The binder covered a largely helical surface of a DUF2285 domain-containing protein from Hyphomicrobiales, where aromatic and aliphatic side chains lay among charged ones.

Target sequence: MPKQPNSHIANAAPTSSVPTGYDEDRMLTYIRLLDASAEGTDWREVARIVLHIDPEREPERAFRAWATHLARARWMTRKRNELRQLHDEWWG

Starting minibinder, 66 residues: MKEETRERIKAILEEYEKKIIEIKKSGRGPEEKQEIIDNLAILFAIAEDDGEDDLQERVFKIAELA

Computed backbone of the complex, before any changes:
């Protein structure tokens, strides 16, 4: 059952081995998560600010949303780099 | 998830918990703490993708310590 989405953010990011429509719709969110991670921002504050989940009221939901979306964002960055490298090798 | 992989992840989580406790006591090593937390996110996502509920809970509890 979907909870009311905070800007249409699921409680957990997709786990598909290929990018999905959700991933495309949430690219700005993923970029913000990667930026916050690089700056060392506490995951609770990232969940509050980027994902709109209150980590004091719903700590487990906040962590799950943060962890899965951050992992997905990193996977997509790595996957895009792999596909671009293969494309360059193929057409280069 | 293969049993060998599960045991390796458990060992990693034990080490991460020890390191987080040490970092909190010392107040030193914020970059190491952030690296551990980022790795916890990856381990959580792997555990959830494989339906490993016990590992998911263990990861969350360690992140809560931080």
């Amino acid at each position: 059952m979907p909870k009311q989405p905070n800007s249409h953010i699921a409680n957990a990011a997709p786990t598909s081995s290929v990018p999905t429509g959700y991933d495309e719709d949430r690219m700005l969110t993923y970029i913000r998560l990667l930026d916050a991670s690089a700056e060392g921002t506490d995951w609770r504050e990232v969940a509050r600010i980027v994902l709109h989940i209150d980590p004091e009221r719903e700590p487990e939901r906040a962590f799950r949303a943060w962890a899965t979306h951050l992992a997905r964002a990193r996977w997509m960055t790595r996957k895009r780099n792999e596909l671009r490298q293969l494309h360059d090798e193929w057409w280069g | 998830m293969k049993e060998e992989t599960r045991e390796r992840i458990k060992a990693i989580l034990e080490e991460y918990e020890k390191k987080i406790i040490e970092i909190k006591k010392s107040g030193r090593g914020p970059e190491e703490k952030q690296e551990i937390i980022d790795n916890l996110a990856i381990l959580f996502a792997i555990a959830e993708d494989d339906g490993e509920d016990d590992l998911q809970e263990r990861v969350f509890k360690i992140a809560e310590l931080a």

All structures were predicted, and every statement about binding rests on calculations from them, not on measurement. Each variant carried substitutions in the binder and was compared with the template, the best design up to that point.

Methionine in place of Ile42, with alanine in place of Glu48, came out ahead of the starting design in the prediction. The starting design could not be placed reliably on the target, and neither new residue made a lasting contact, so contacts did not explain the gain. This variant became the template.

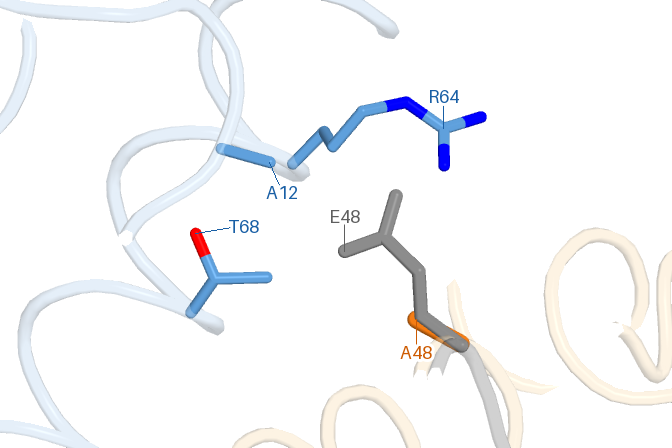
Alanine in place of Glu48 near target Ala12, Arg64 and Thr68, with the old side chain gray, the new one orange and target residues blue. Only one of the repeated predictions is pictured each time, with dashes for its possible hydrogen bonds; the text counts only contacts that most of the models share.

Leucine in place of Ile37, with isoleucine in place of Ala63, was strongly disfavored by the calculation. Ile37 had rested on target Trp66, while Ala63 lay against target Phe63 and made a backbone hydrogen bond to target Trp43. The variant had no dependable binding mode. Crowding at position 63 was plausible, although neither substitution was isolated.

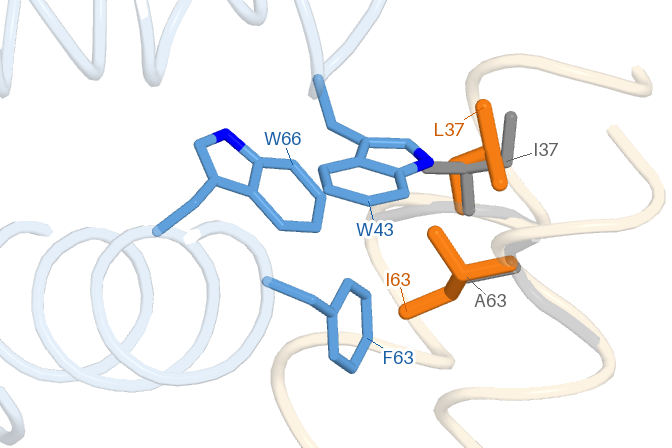
Leucine in place of Ile37 and isoleucine in place of Ala63, overlaid on the template's pose, with target Trp43, Phe63 and Trp66.

Isoleucine in place of Phe44, with leucine in place of Ala66, was expected to reduce affinity greatly. Phe44 had spanned target Phe63, Arg64, Ala67 and Thr68, whereas Ala66 only grazed target Arg44. Placement of the binder became uncertain, perhaps because a branched side chain could not cover the same area as the ring.

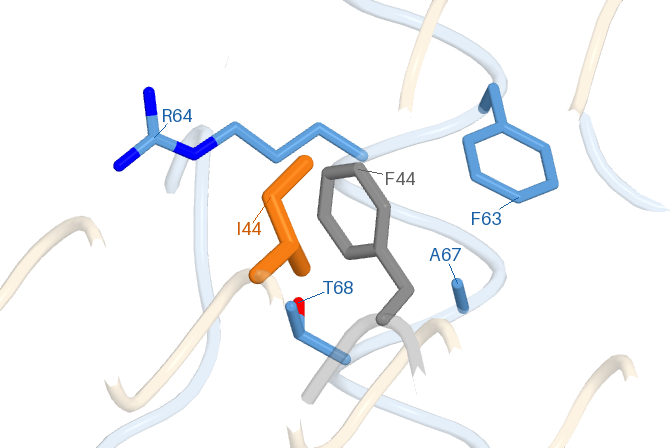
Isoleucine in place of Phe44, with target Phe63, Arg64, Ala67 and Thr68.

Tyrosine in place of Phe44 left predicted affinity essentially unchanged. The ring kept the same neighbors and added a hydrogen bond to target Arg64, which may only have repaid the cost of taking the hydroxyl out of water. The template kept phenylalanine.

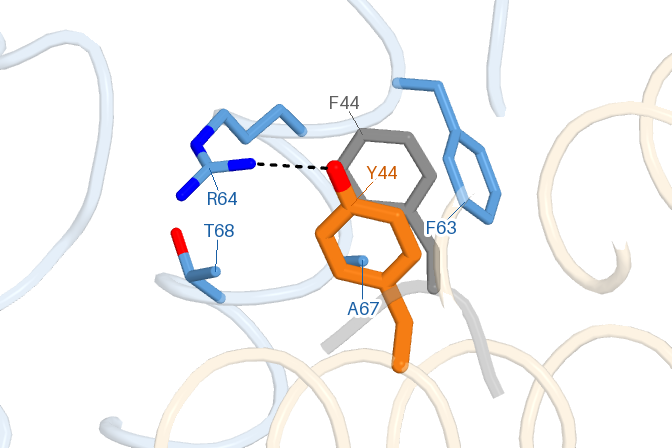
Tyrosine in place of Phe44, with target Phe63, Arg64, Ala67 and Thr68.

With aspartate in place of Gln34 and leucine in place of Ala41, the design fell far behind in the prediction. Gln34 had touched target Gly40, and Ala41 had fitted against target Trp66 and Ala67. No reliable complex emerged. Leucine may have been too bulky, though the shorter, charged aspartate could also have contributed.

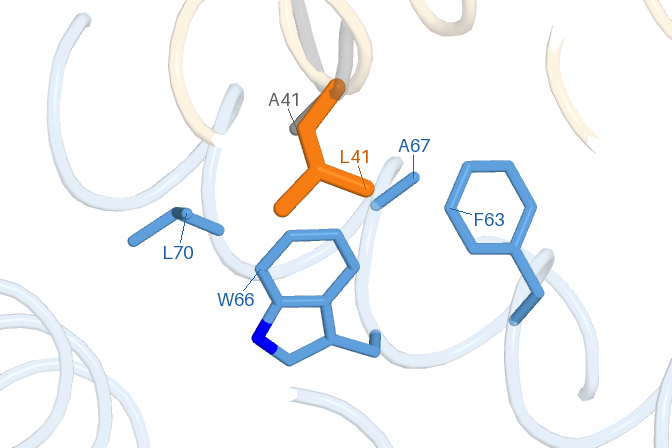
Leucine in place of Ala41, overlaid on the template's pose, with target Phe63, Trp66, Ala67 and Leu70.

Leucine in place of Phe60, with valine in place of Ala66, was heavily disfavored by the calculation. Phe60 had covered target Pro59, Glu60 and Phe63, and the variant could not be positioned with confidence. Loss of aromatic packing was a reasonable explanation, but the terminal Ala66, despite its marginal contact, had again changed too.

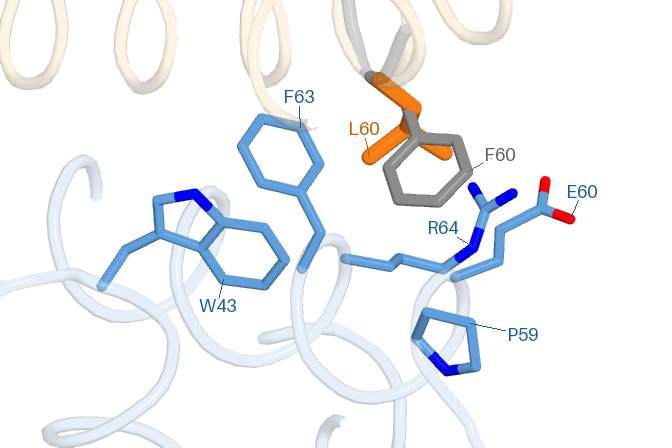
Leucine in place of Phe60, overlaid on the template's pose, with target Pro59, Glu60 and Phe63.

Alanine in place of Asp38 came out level in the prediction and was not retained. Aspartate had formed a hydrogen bond to target Ser37, plus a salt bridge and a backbone hydrogen bond to target Arg74. Alanine merely brushed that arginine, suggesting that these polar interactions brought little net benefit.

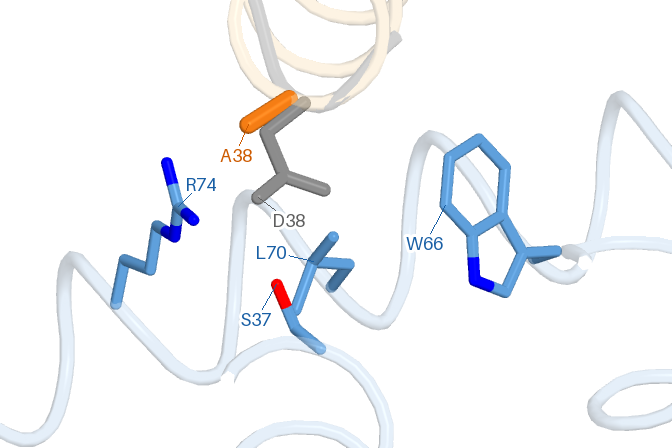
Alanine in place of Asp38, with target Ser37, Trp66, Leu70 and Arg74.

Isoleucine in place of Asp38 was expected to enhance affinity greatly. The polar contacts gave way to packing against target Trp66. Elsewhere, binder Gln34 gained a hydrogen bond to the backbone of target Ser37, and binder Met42 settled against target Leu70 and Arg74. Since alanine had made no difference, the gain probably came from added nonpolar bulk and a closer fit, beyond simple removal of the charge. This variant became the template.

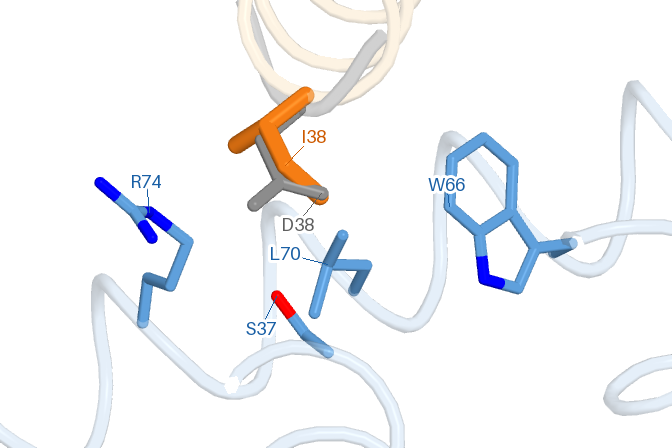
Isoleucine in place of Asp38, with target Ser37, Trp66, Leu70 and Arg74.

Glutamate in place of Ala41, with lysine in place of Glu64, came out far behind in the prediction. Ala41 had occupied a snug nonpolar site, and Glu64 had made a backbone hydrogen bond to target Arg44. The variant lacked a credible bound arrangement, possibly from burying a carboxylate, bringing a positive charge near that arginine, or both.

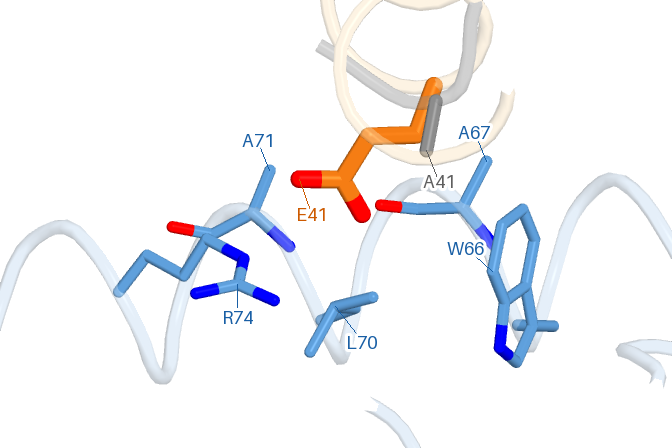
Glutamate in place of Ala41, with target Trp66, Ala67 and Leu70.

Aspartate in place of Asn39, with glutamate in place of Met42, was favored by the calculation. Methionine had lain against target Leu70, Ala71 and Arg74; glutamate kept the alanine contact and formed salt bridges with target Arg74 and Arg78. Binder Ile38 shifted from target Trp66 to Arg74. Position 39 made no persistent contact before or after, so charge pairing at 42 was the likelier, though unproven, cause. Both substitutions entered the template.

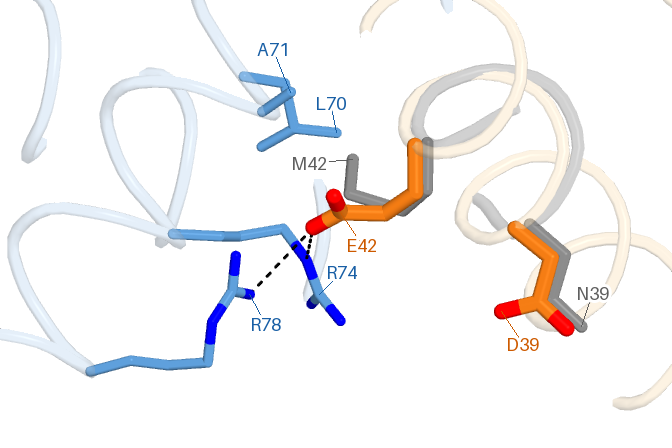
Aspartate in place of Asn39 and glutamate in place of Met42, with target Leu70, Ala71, Arg74 and Arg78.

Histidine in place of Gln34, with tryptophan in place of Phe44, was expected to reduce affinity sharply. Gln34 had engaged target Ser37 and Gly40, and Phe44 the patch around target Ala67, but the variant had no well-defined placement. Tryptophan may have overfilled a site that accepted tyrosine, or histidine may have fitted poorly.

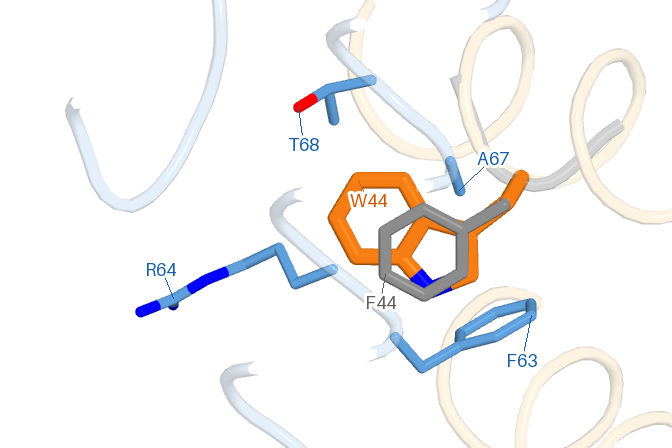
Tryptophan in place of Phe44, with target Phe63, Arg64, Ala67 and Thr68.

Valine in place of Ile62 made no appreciable difference to the prediction. Neither residue engaged the target consistently, and the template stood.

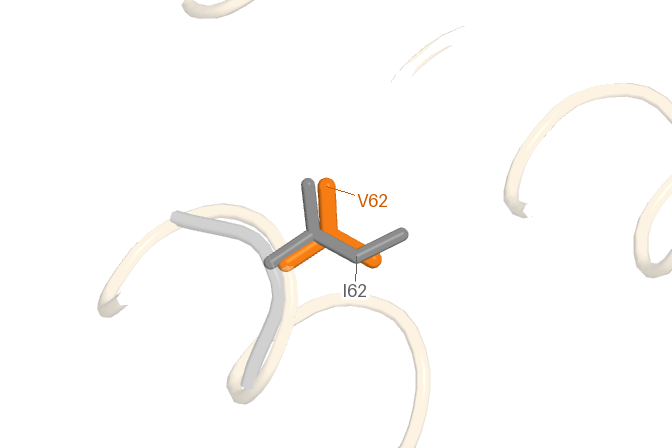
Valine in place of Ile62, with no target residue near enough to be drawn.

Histidine in place of Glu57, with asparagine in place of Glu64, was neutral in the calculation. Histidine exchanged a like-charge approach to target Glu60 for a hydrogen bond, and asparagine added a hydrogen bond to target Arg44 while preserving the backbone one. Competition from water may have limited their value. Neither was kept.

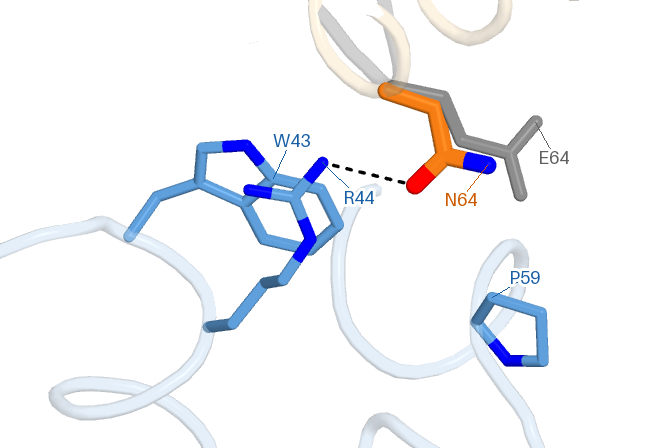
Asparagine in place of Glu64, with target Trp43, Arg44 and Pro59.

With alanine in place of Gln34 and methionine in place of Ile37, expected affinity stayed about the same. Alanine lost the hydrogen bond to target Ser37, which binder Ile38 now touched, and methionine reached target Trp43 as well as Trp66. Gains and losses may have cancelled, and the template was unchanged.

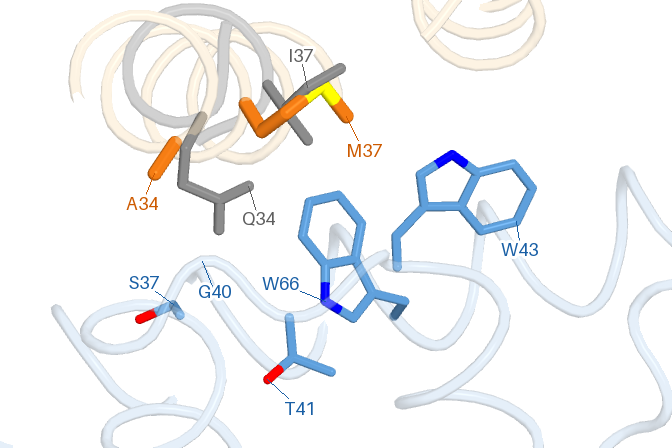
Alanine in place of Gln34 and methionine in place of Ile37, with target Ser37, Gly40, Trp43 and Trp66.

Isoleucine in place of Glu42, with glycine in place of Ala63, trailed far behind in the prediction. Isoleucine gave up the salt bridges and scarcely reached target Ala71 and Arg74. Glycine kept the backbone hydrogen bond to target Trp43 but lost the one to target Arg44, along with the packing against target Phe63. Either set of losses could have been responsible.

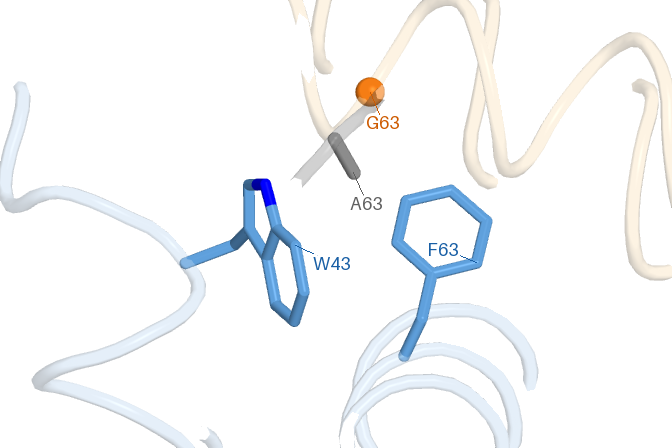
Glycine in place of Ala63, with target Trp43 and Phe63.

Tyrosine in place of Phe44, with aspartate in place of Glu64, was neither favored nor disfavored by the calculation. Tyrosine again preserved the ring's packing. Aspartate kept the backbone hydrogen bond to target Arg44 and added a salt bridge, without evident benefit. The pair was not carried forward.

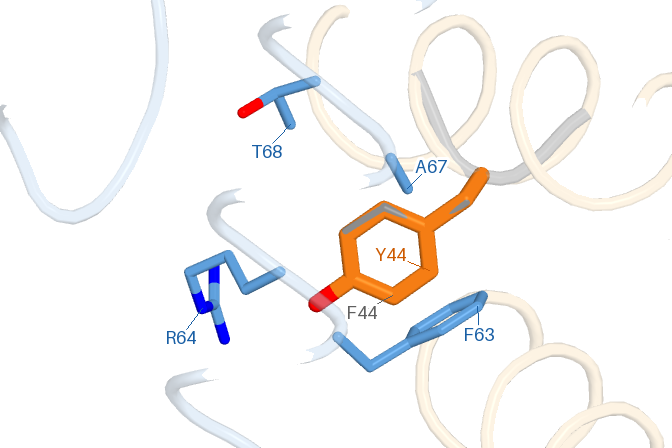
Tyrosine in place of Phe44, beside target Phe63, Arg64, Ala67 and Thr68.

Tyrosine in place of Glu42, with valine in place of Ala63, was expected to reduce affinity by a wide margin. Tyrosine lay against target Ala71 and Arg74, replacing the salt bridges with a hydrogen bond to the latter. Valine contacted target Trp43 and Phe63 but lacked alanine's backbone hydrogen bonds. Binder Gln34 and Glu64 also lost their hydrogen bonds, and Ile38 moved from target Arg74 to Trp66, suggesting that the added bulk had displaced the binder.

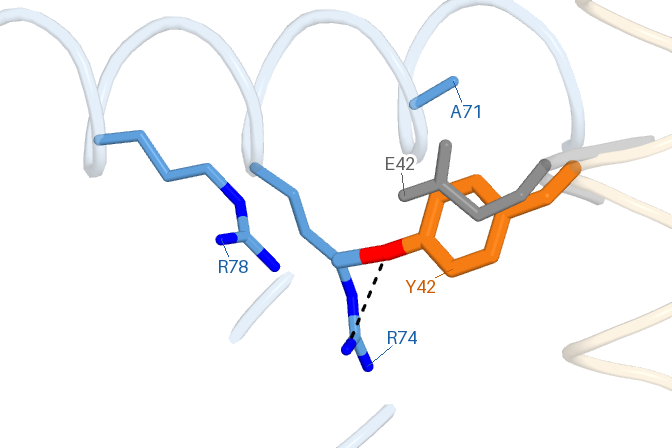
Tyrosine in place of Glu42, with target Ala71, Arg74 and Arg78.

The best design carried Ile38, Asp39, Glu42 and Ala48. It came out far ahead of the starting design in the prediction, with a confidently modelled interface.

Final sequence: MKEETRERIKAILEEYEKKIIEIKKSGRGPEEKQEIIIDLAELFAIAADDGEDDLQERVFKIAELA

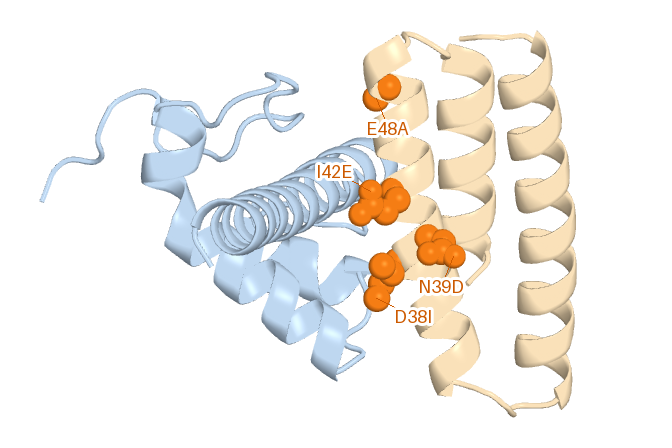
The final complex, with the target pale blue, the binder pale orange and side chains that differ from the start as orange spheres.

Overall, the predictions favored an interface carried by the binder's second and third helices. The clearest preference was for a sizeable nonpolar side chain at 38, near target Trp66 and Arg74. The best design combined this with glutamate at 42 facing target Arg74 and Arg78, aromatic rings at 44 (phenylalanine or tyrosine) and 60 around target Phe63, and alanine at the close-fitting positions 41 and 63. Backbone hydrogen bonds from positions 63 and 64 engaged target Trp43 and Arg44.

Extra polar contacts at 44, 57 and 64 brought no computed gain. The calculations argued against bulk or charge at 41, glycine or branched residues at 63, aliphatic residues at 44 or 60, tryptophan at 44 and loss of the acid at 42, although each of these was tested only alongside another substitution.